Engineer: The target is a DUF1840 domain-containing protein from Legionellaceae: MITFSCDAYENISYFNDVAKSLLSLMGHSGAVPGALTAEEVSEALSNLQQGLGRDKTNSAQKDTDDEEPQISLRKRAVPLISMLEAAVKKKCDVMWS

The starting nanobody, numbered sequentially along its chain, is: QLQLVESGGGLVQAGGSMRLSCAASGFSDDDAIGWHRQAPGKQRELVAKIWDDLADYDDSVKGRFTISRDNTKNTVYLQMNSLKVEDTAVYYCAATERPFSHEWDYWGQGTQVTVSS

In silico complex, binder last:
């Protein structure tokens, strides 16, 4: 289990494989523990949203084995996106361990 | 009335299979249901979670355990295959109204699983 925390939001926990997939989309190595400074959060949020959105732009070109994992990851990402948005607004660091 | 009642535990040989059941009365698809285990001398750990139609697993059980939900029976199952002695633990069914929260709100009584070599 990897737990994400910041001063602006409740703690969120994911299993390792889910958390590392989300960190990769945020532009991070997936190292645990880790942190984003308040200044880094906006770019990480943008990277995460872009990475999650790409697979929804065209259903006709999708490989079936790629479609289901990315749709499932987007559903799991909703609380983390909310945490990052709150952290941008309140200028808080985000940490995970 | 919210209730979690585990069943299906027992003794099984290493390499064997077992299915645990959790009767989960009064919970909806918006609630997460998870199987936790506590081995002797260890802290309780979450090993599988189901929320909506999504299933997630700890690395130690991924590929061997399958969590599923039957909404017509209000029951969550844990199918355990390729069991190892290290899987020996008391298994608890738990629920939370906040599917990604670190904390779990409701707990069952536990069922013993013993894997012999």
């Amino acid at each position: 289990m990897i737990t994400f925390s910041c001063d602006a939001y409740e703690n969120i926990s994911y299993f390792n494989d889910v958390a590392k997939s989300l960190l990769s989309l945020m532009g991070h190595s997936g190292a645990v523990p880790g942190a984003l400074t308040a200044e880094e959060v906006s770019e990480a949020l943008s990277n995460l949203q872009q990475g999650l959105g790409r697979d929804k732009t065209n259903s006709a070109q999708k490989d079936t084995d790629d479609e289901e994992p990315q749709i499932s990851l987007r559903k799991r990402a909703v609380p983390l996106i909310s945490m990052l948005e709150a952290a941008v607004k309140k200028k808080c660091d985000v940490m995970w361990s | 009335q919210l209730q979690l009642v585990e069943s299906g535990g027992g003794l099984v040989q290493a390499g064997g299979s077992m299915r645990l059941s959790c009767a989960a009365s009064g919970f909806s698809d918006d609630d997460a249901i998870g199987w936790h285990r506590q081995a002797p001398g260890k802290q309780r750990e979450l090993v599988a979670k189901i929320w909506d139609d999504l299933a997630d697993y700890d690395d130690s059980v991924k590929g061997r355990f399958t969590i599923s939900r039957d909404n017509t029976k209000n029951t969550v199952y844990l199918q355990m295959n390729s069991l190892k002695v290290e899987d020996t633990a008391v298994y608890y069914c738990a629920a939370t109204e906040r599917p990604f929260s670190h904390e779990w709100d409701y707990w069952g009584q536990g069922t013993q699983v013993t894997v012999s070599s």

Analyst: All structures and effects on binding here are computed, not measured, and rest on how a structure prediction model judges the interface.

Engineer: What does S101A do in CDR3?

Analyst: Predicted affinity increases sharply, and this mutant becomes the template. Serine only grazes target Asn11, while alanine also brushes Glu10 and Ile12. Such light contacts don't explain a gain this large.

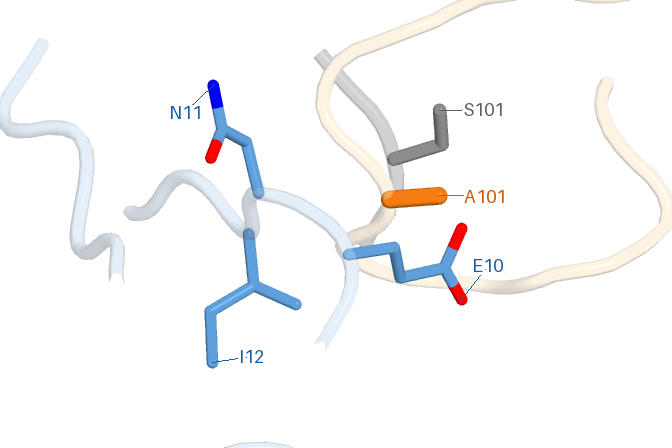
S101A beside target Glu10, Asn11 and Ile12, with the old side chain gray, the new one orange and target residues blue. These views use one predicted model apiece and draw its polar contacts as dashes; only those that persist from model to model count as bonds in the text.

Engineer: And Y57F/D58Y/A101R/H102Y on that template?

Analyst: The calculation strongly disfavors it. In the template, CDR2's Tyr57 and Asp58 lie by target Phe15, and His102 hydrogen-bonds to target Asn11 and Ser13. The mutant has no reliable placement, and no single change can be blamed.

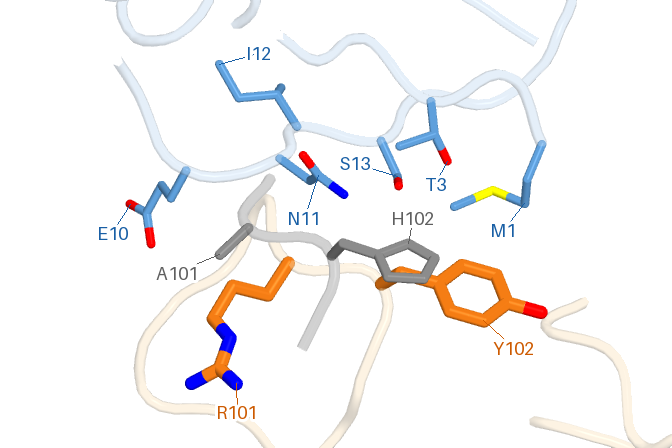
H102Y and A101R with target Thr3, Glu10, Asn11 and Ser13.

Engineer: What about R98G alone?

Analyst: Predicted affinity is far lower. CDR3's Arg98 forms a salt bridge with Glu10 in a target loop. Glycine cannot pair with that acid, which may be why no convincing complex emerges.

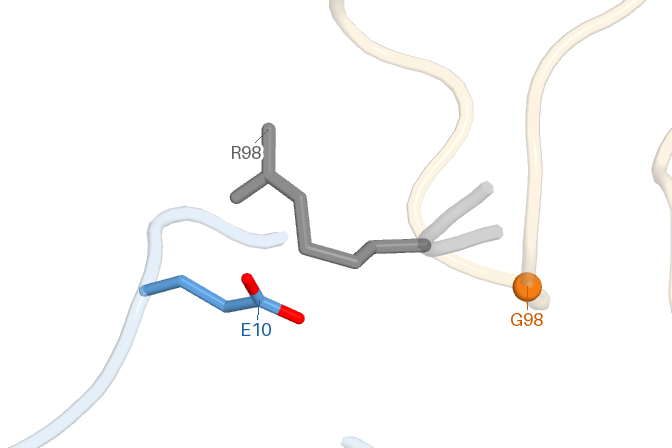
R98G with target Glu10.

Engineer: How does D56T/Y57I/D58S/R98N fare?

Analyst: By the model, it is much less likely to bind. It removes the charges that pair Asp56 with target Arg76 and Arg98 with target Glu10, a plausible reason its position becomes uncertain.

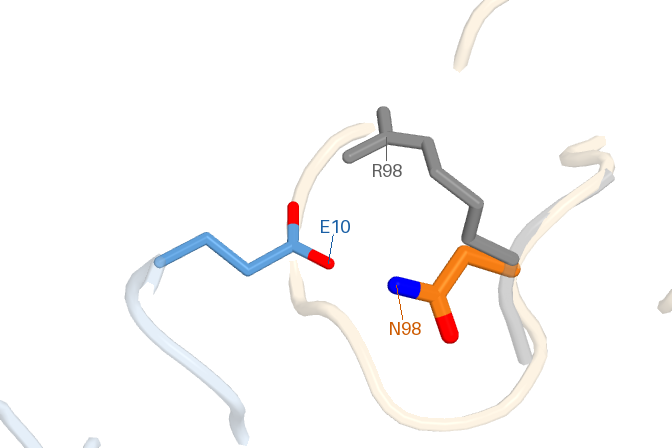
R98N laid onto the template's pose, with target Glu10.

Engineer: Suppose the only change is D56L.

Analyst: Predicted affinity decreases steeply. Asp56 rests against target Phe15 and forms a salt bridge with Arg76 on a target helix. With leucine, the binder cannot be placed reliably, suggesting that a hydrophobic side chain suits this partly charged spot poorly.

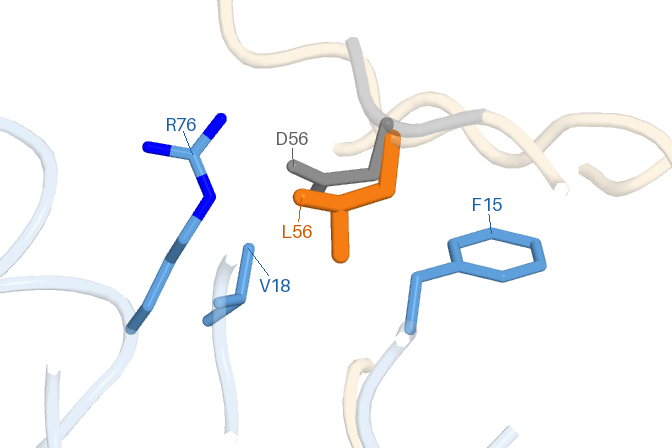
D56L laid onto the template's pose, with target Phe15, Val18 and Arg76.

Engineer: What happens with A32V/R98S/H102D/D105K?

Analyst: It is expected to be a much weaker binder, with no dependable pose. Ala32 in CDR1 and Asp105 in CDR3 have no consistent target contact, so suspicion falls on replacing Arg98 and His102, which do.

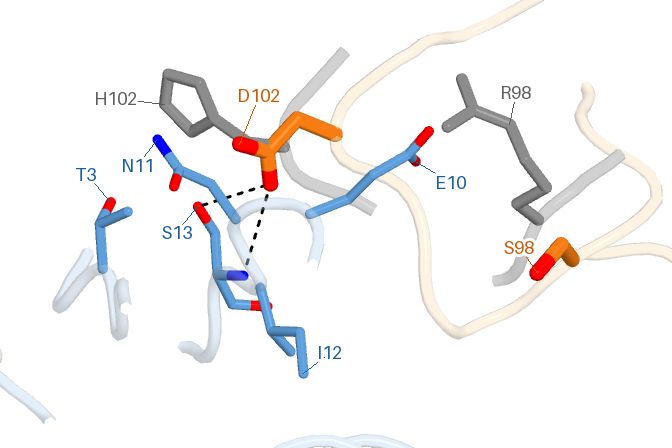
H102D and R98S with target Thr3, Glu10, Asn11 and Ser13.

Engineer: And L54Y/D58I/R98S/H102F?

Analyst: This is heavily disfavored by the calculation. CDR2's Leu54 had lain against target Ser72, Lys75 and Arg76, but the new contacts are unresolved. Losing Arg98's charge may contribute, as may phenylalanine's lack of histidine's hydrogen-bonding groups.

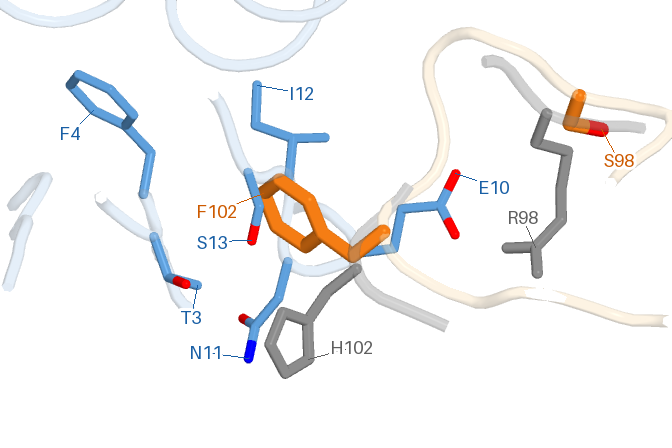
H102F and R98S laid onto the template's pose, with target Thr3, Glu10, Asn11 and Ser13.

Engineer: How about R98Y?

Analyst: Predicted affinity is much lower. Tyrosine only skims target Glu10, where arginine made a salt bridge. Together with the glycine result, this suggests that the position needs positive charge and that bulk is no substitute.

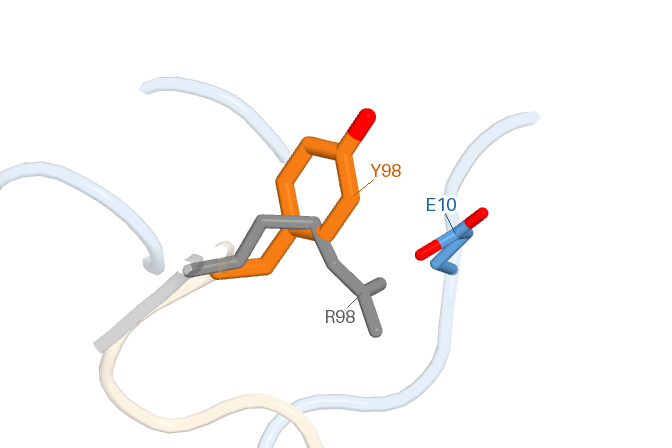
R98Y with target Glu10.

Engineer: What comes of L54D/P99M/F100L/H102T?

Analyst: Binding is far less likely, by the model. The template's Phe100 pairs its backbone with Ser13 in a target strand and nestles against target Tyr14, Arg76 and Pro79. Replacing it and nearby residues may unsettle CDR3, though the mutant yields no trustworthy complex to inspect.

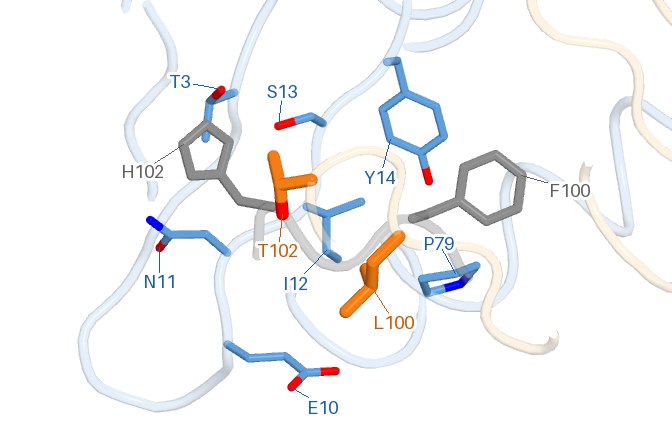
F100L and H102T with target Asn11, Ser13, Tyr14 and Pro79.

Engineer: And L54Q/P99W/H102Q?

Analyst: The calculation favors it, making it the new template. Pro99 only grazed target Pro79, whereas Trp99 lies against target Tyr14, Arg76 and Pro79, and Phe100 shifts from Tyr14 and Arg76 toward target Glu10. Gln54 hydrogen-bonds to target Arg76, and Gln102 to target Asn11, giving up histidine's bond to Ser13. The broad tryptophan ring may cover this patch better, but its effect isn't isolated.

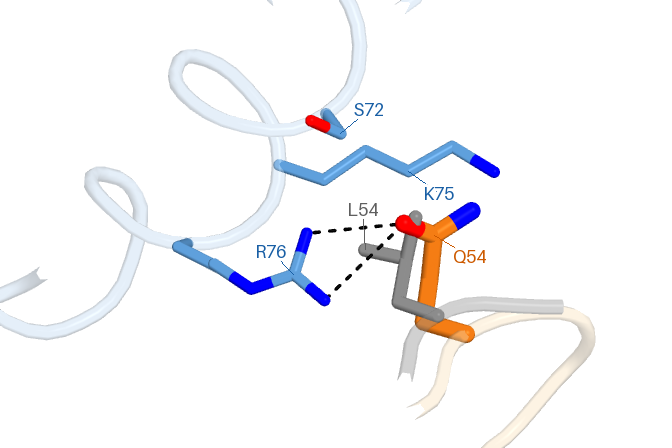
L54Q with target Ser72, Lys75 and Arg76.

Engineer: What does W51Q/D56V/D58S/Q102A do?

Analyst: Predicted affinity decreases greatly, and the binding mode is unclear. CDR2 loses Trp51's ring against target Lys75 and Arg76, along with its aspartates beside target Phe15. Alanine also lacks the amide that Gln102 offered target Asn11.

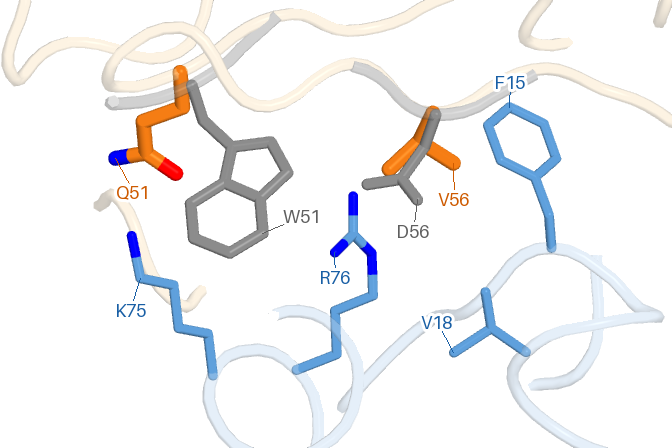
D56V and W51Q laid onto the template's pose, with target Phe15, Lys75 and Arg76.

Engineer: How does D53I/Y57K/W99N/F100E compare?

Analyst: A far weaker binder is expected. Asp53 had paired with target Lys75, while Trp99 and Phe100 covered target Pro79. No clear arrangement replaces this, perhaps because the charge pair is gone and polar side chains cover proline poorly.

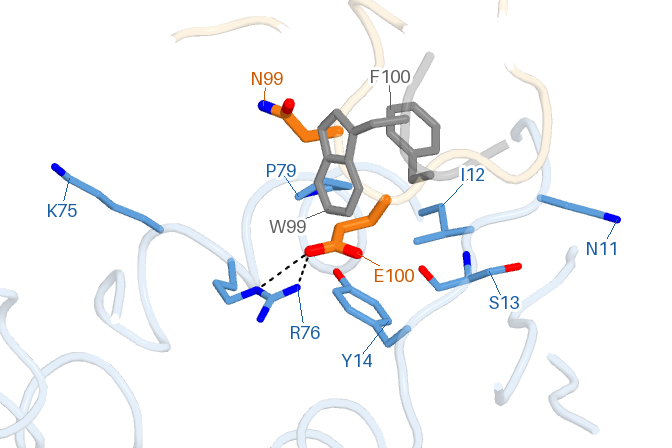
F100E and W99N with target Ile12, Tyr14, Arg76 and Pro79.

Engineer: What about A55I in CDR2?

Analyst: Predicted affinity is about the same, so the template keeps alanine. Both residues hydrogen-bond to target Arg76 through their backbone, which probably makes the side chain less important.

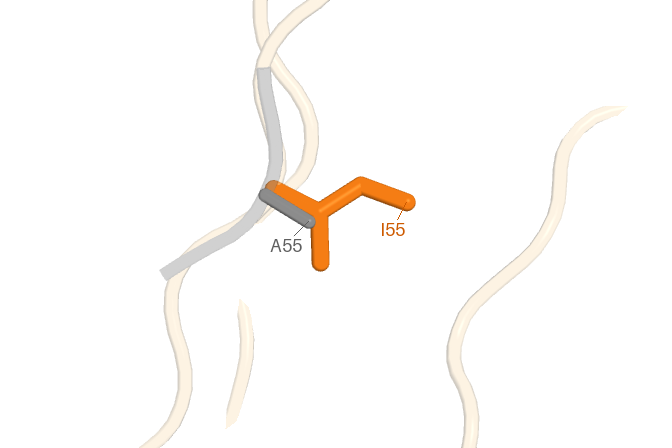
A55I, with no target residue near enough to draw.

Engineer: And D56I/Y57F/F100Y?

Analyst: The model makes it much less likely to bind and cannot settle its position. Isoleucine removes Asp56's charge beside target Arg76, echoing the leucine mutant. Losing a hydroxyl at 57, near target Phe15, or adding one at 100 could also matter.

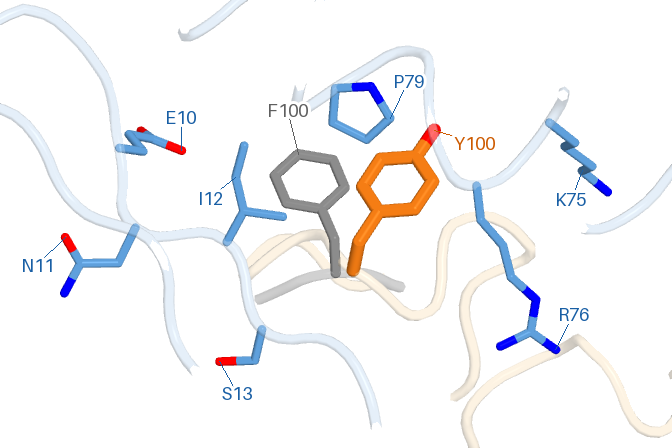
F100Y with target Glu10, Ile12, Ser13 and Pro79.

Engineer: What happens with K49R/Q54L/A55D/Q102P?

Analyst: Predicted affinity is higher, and this becomes the template. In CDR2, Lys49 leaned on target Phe15, whereas Arg49 hydrogen-bonds to the backbone of target Ser13. Leu54 returns to target Ser72 and Lys75, Asp55 keeps the backbone bond to target Arg76, and Pro102 trades a hydrogen bond for packing against target Asn11 and Ser13. No change earns the credit alone. Asp56 loses its salt bridge, so that pairing appears dispensable here.

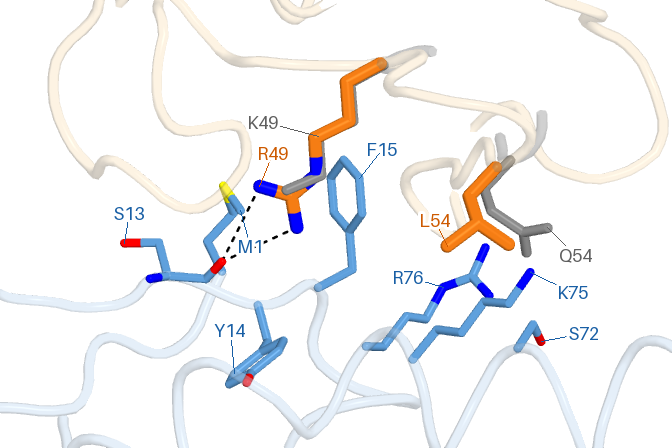
Q54L and K49R with target Ser13, Phe15, Ser72, Lys75 and Arg76.

Engineer: How about R49K/D55P/W99P/F100Y?

Analyst: It is strongly disfavored by the calculation. Lys49 lacks arginine's bond to target Ser13, Pro99 makes no lasting contact, and Asp53 loses its bridge to target Lys75. Pro55 keeps the backbone bond, and Tyr100 takes up target Tyr14 and Arg76 in tryptophan's absence, apparently without making up the losses.

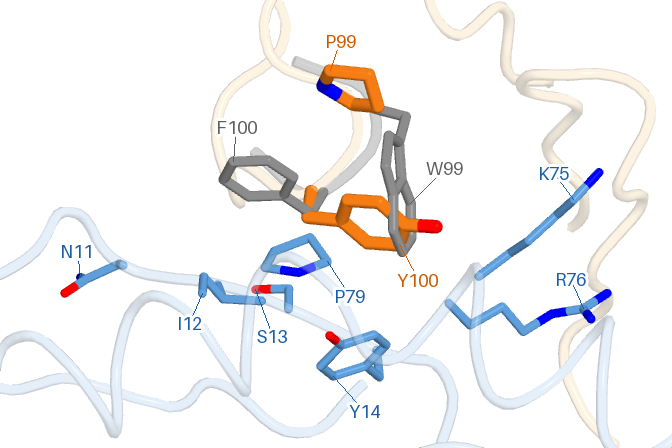
F100Y and W99P with target Ile12, Tyr14, Arg76 and Pro79.

Engineer: And D56W/Y57W/R98Y/F100V?

Analyst: Predicted affinity decreases sharply, leaving no credible pose. The charge facing target Glu10 and the ring against target Ile12 and Pro79 both disappear, while the tryptophans might crowd target Phe15.

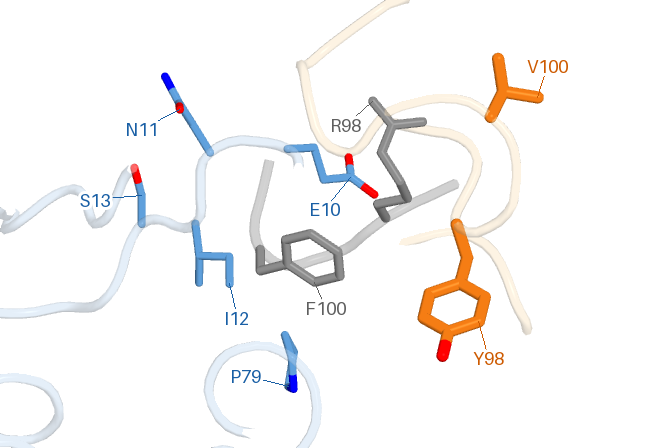
F100V and R98Y laid onto the template's pose, with target Glu10, Ile12 and Pro79.

Engineer: What does D53E/Y57I/D58S/F100M do?

Analyst: It is expected to bind much more weakly. Yet Glu53 still pairs with target Lys75, Ile57 and Ser58 stay by target Phe15, and Met100 keeps the backbone pairing with target Ser13. The cost may be indirect, since Trp99 comes off target Tyr14 and Arg76, and Leu54 off target Ser72.

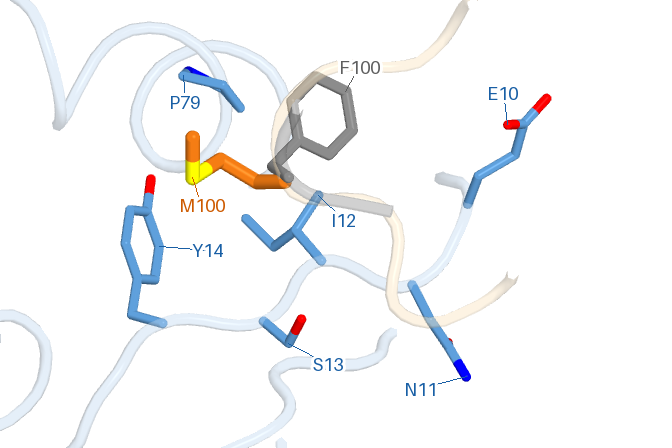
F100M with target Glu10, Ile12, Ser13, Tyr14 and Pro79.

Engineer: Which design ranks highest overall?

Analyst: The template carrying K49R/A55D/P99W/S101A/H102P, whose predicted affinity is far above the starting nanobody's: QLQLVESGGGLVQAGGSMRLSCAASGFSDDDAIGWHRQAPGKQRELVARIWDDLDDYDDSVKGRFTISRDNTKNTVYLQMNSLKVEDTAVYYCAATERWFAPEWDYWGQGTQVTVSS

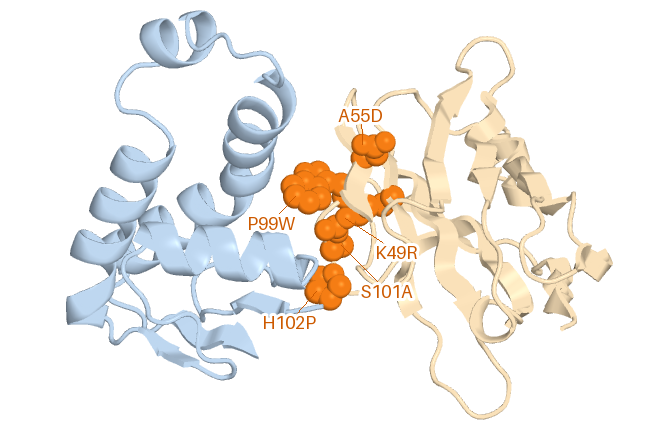
The whole final complex, with the target pale blue, the binder pale orange and side chains that differ from the start as orange spheres.

Engineer: So what does this target want from a binder?

Analyst: In CDR3, the predictions favor arginine at 98 for target Glu10 and alanine over serine at 101, both supported by single changes. Combined changes point to aromatic Trp99 and Phe100 around target Pro79, with the backbone at 100 paired to target Ser13. They also favor the combination with Arg49 and Pro102 beside that strand.

In CDR2, the favored design sets Trp51 and Leu54 against the target helix, Asp53 opposite target Lys75, and Asp56 and Asp58 by target Phe15. Position 55 bonds through its backbone and seems tolerant. The predictions argue against removing the charge at 98, putting a hydrophobic residue at 56, or making changes that pull Trp99 off target Tyr14 and Arg76.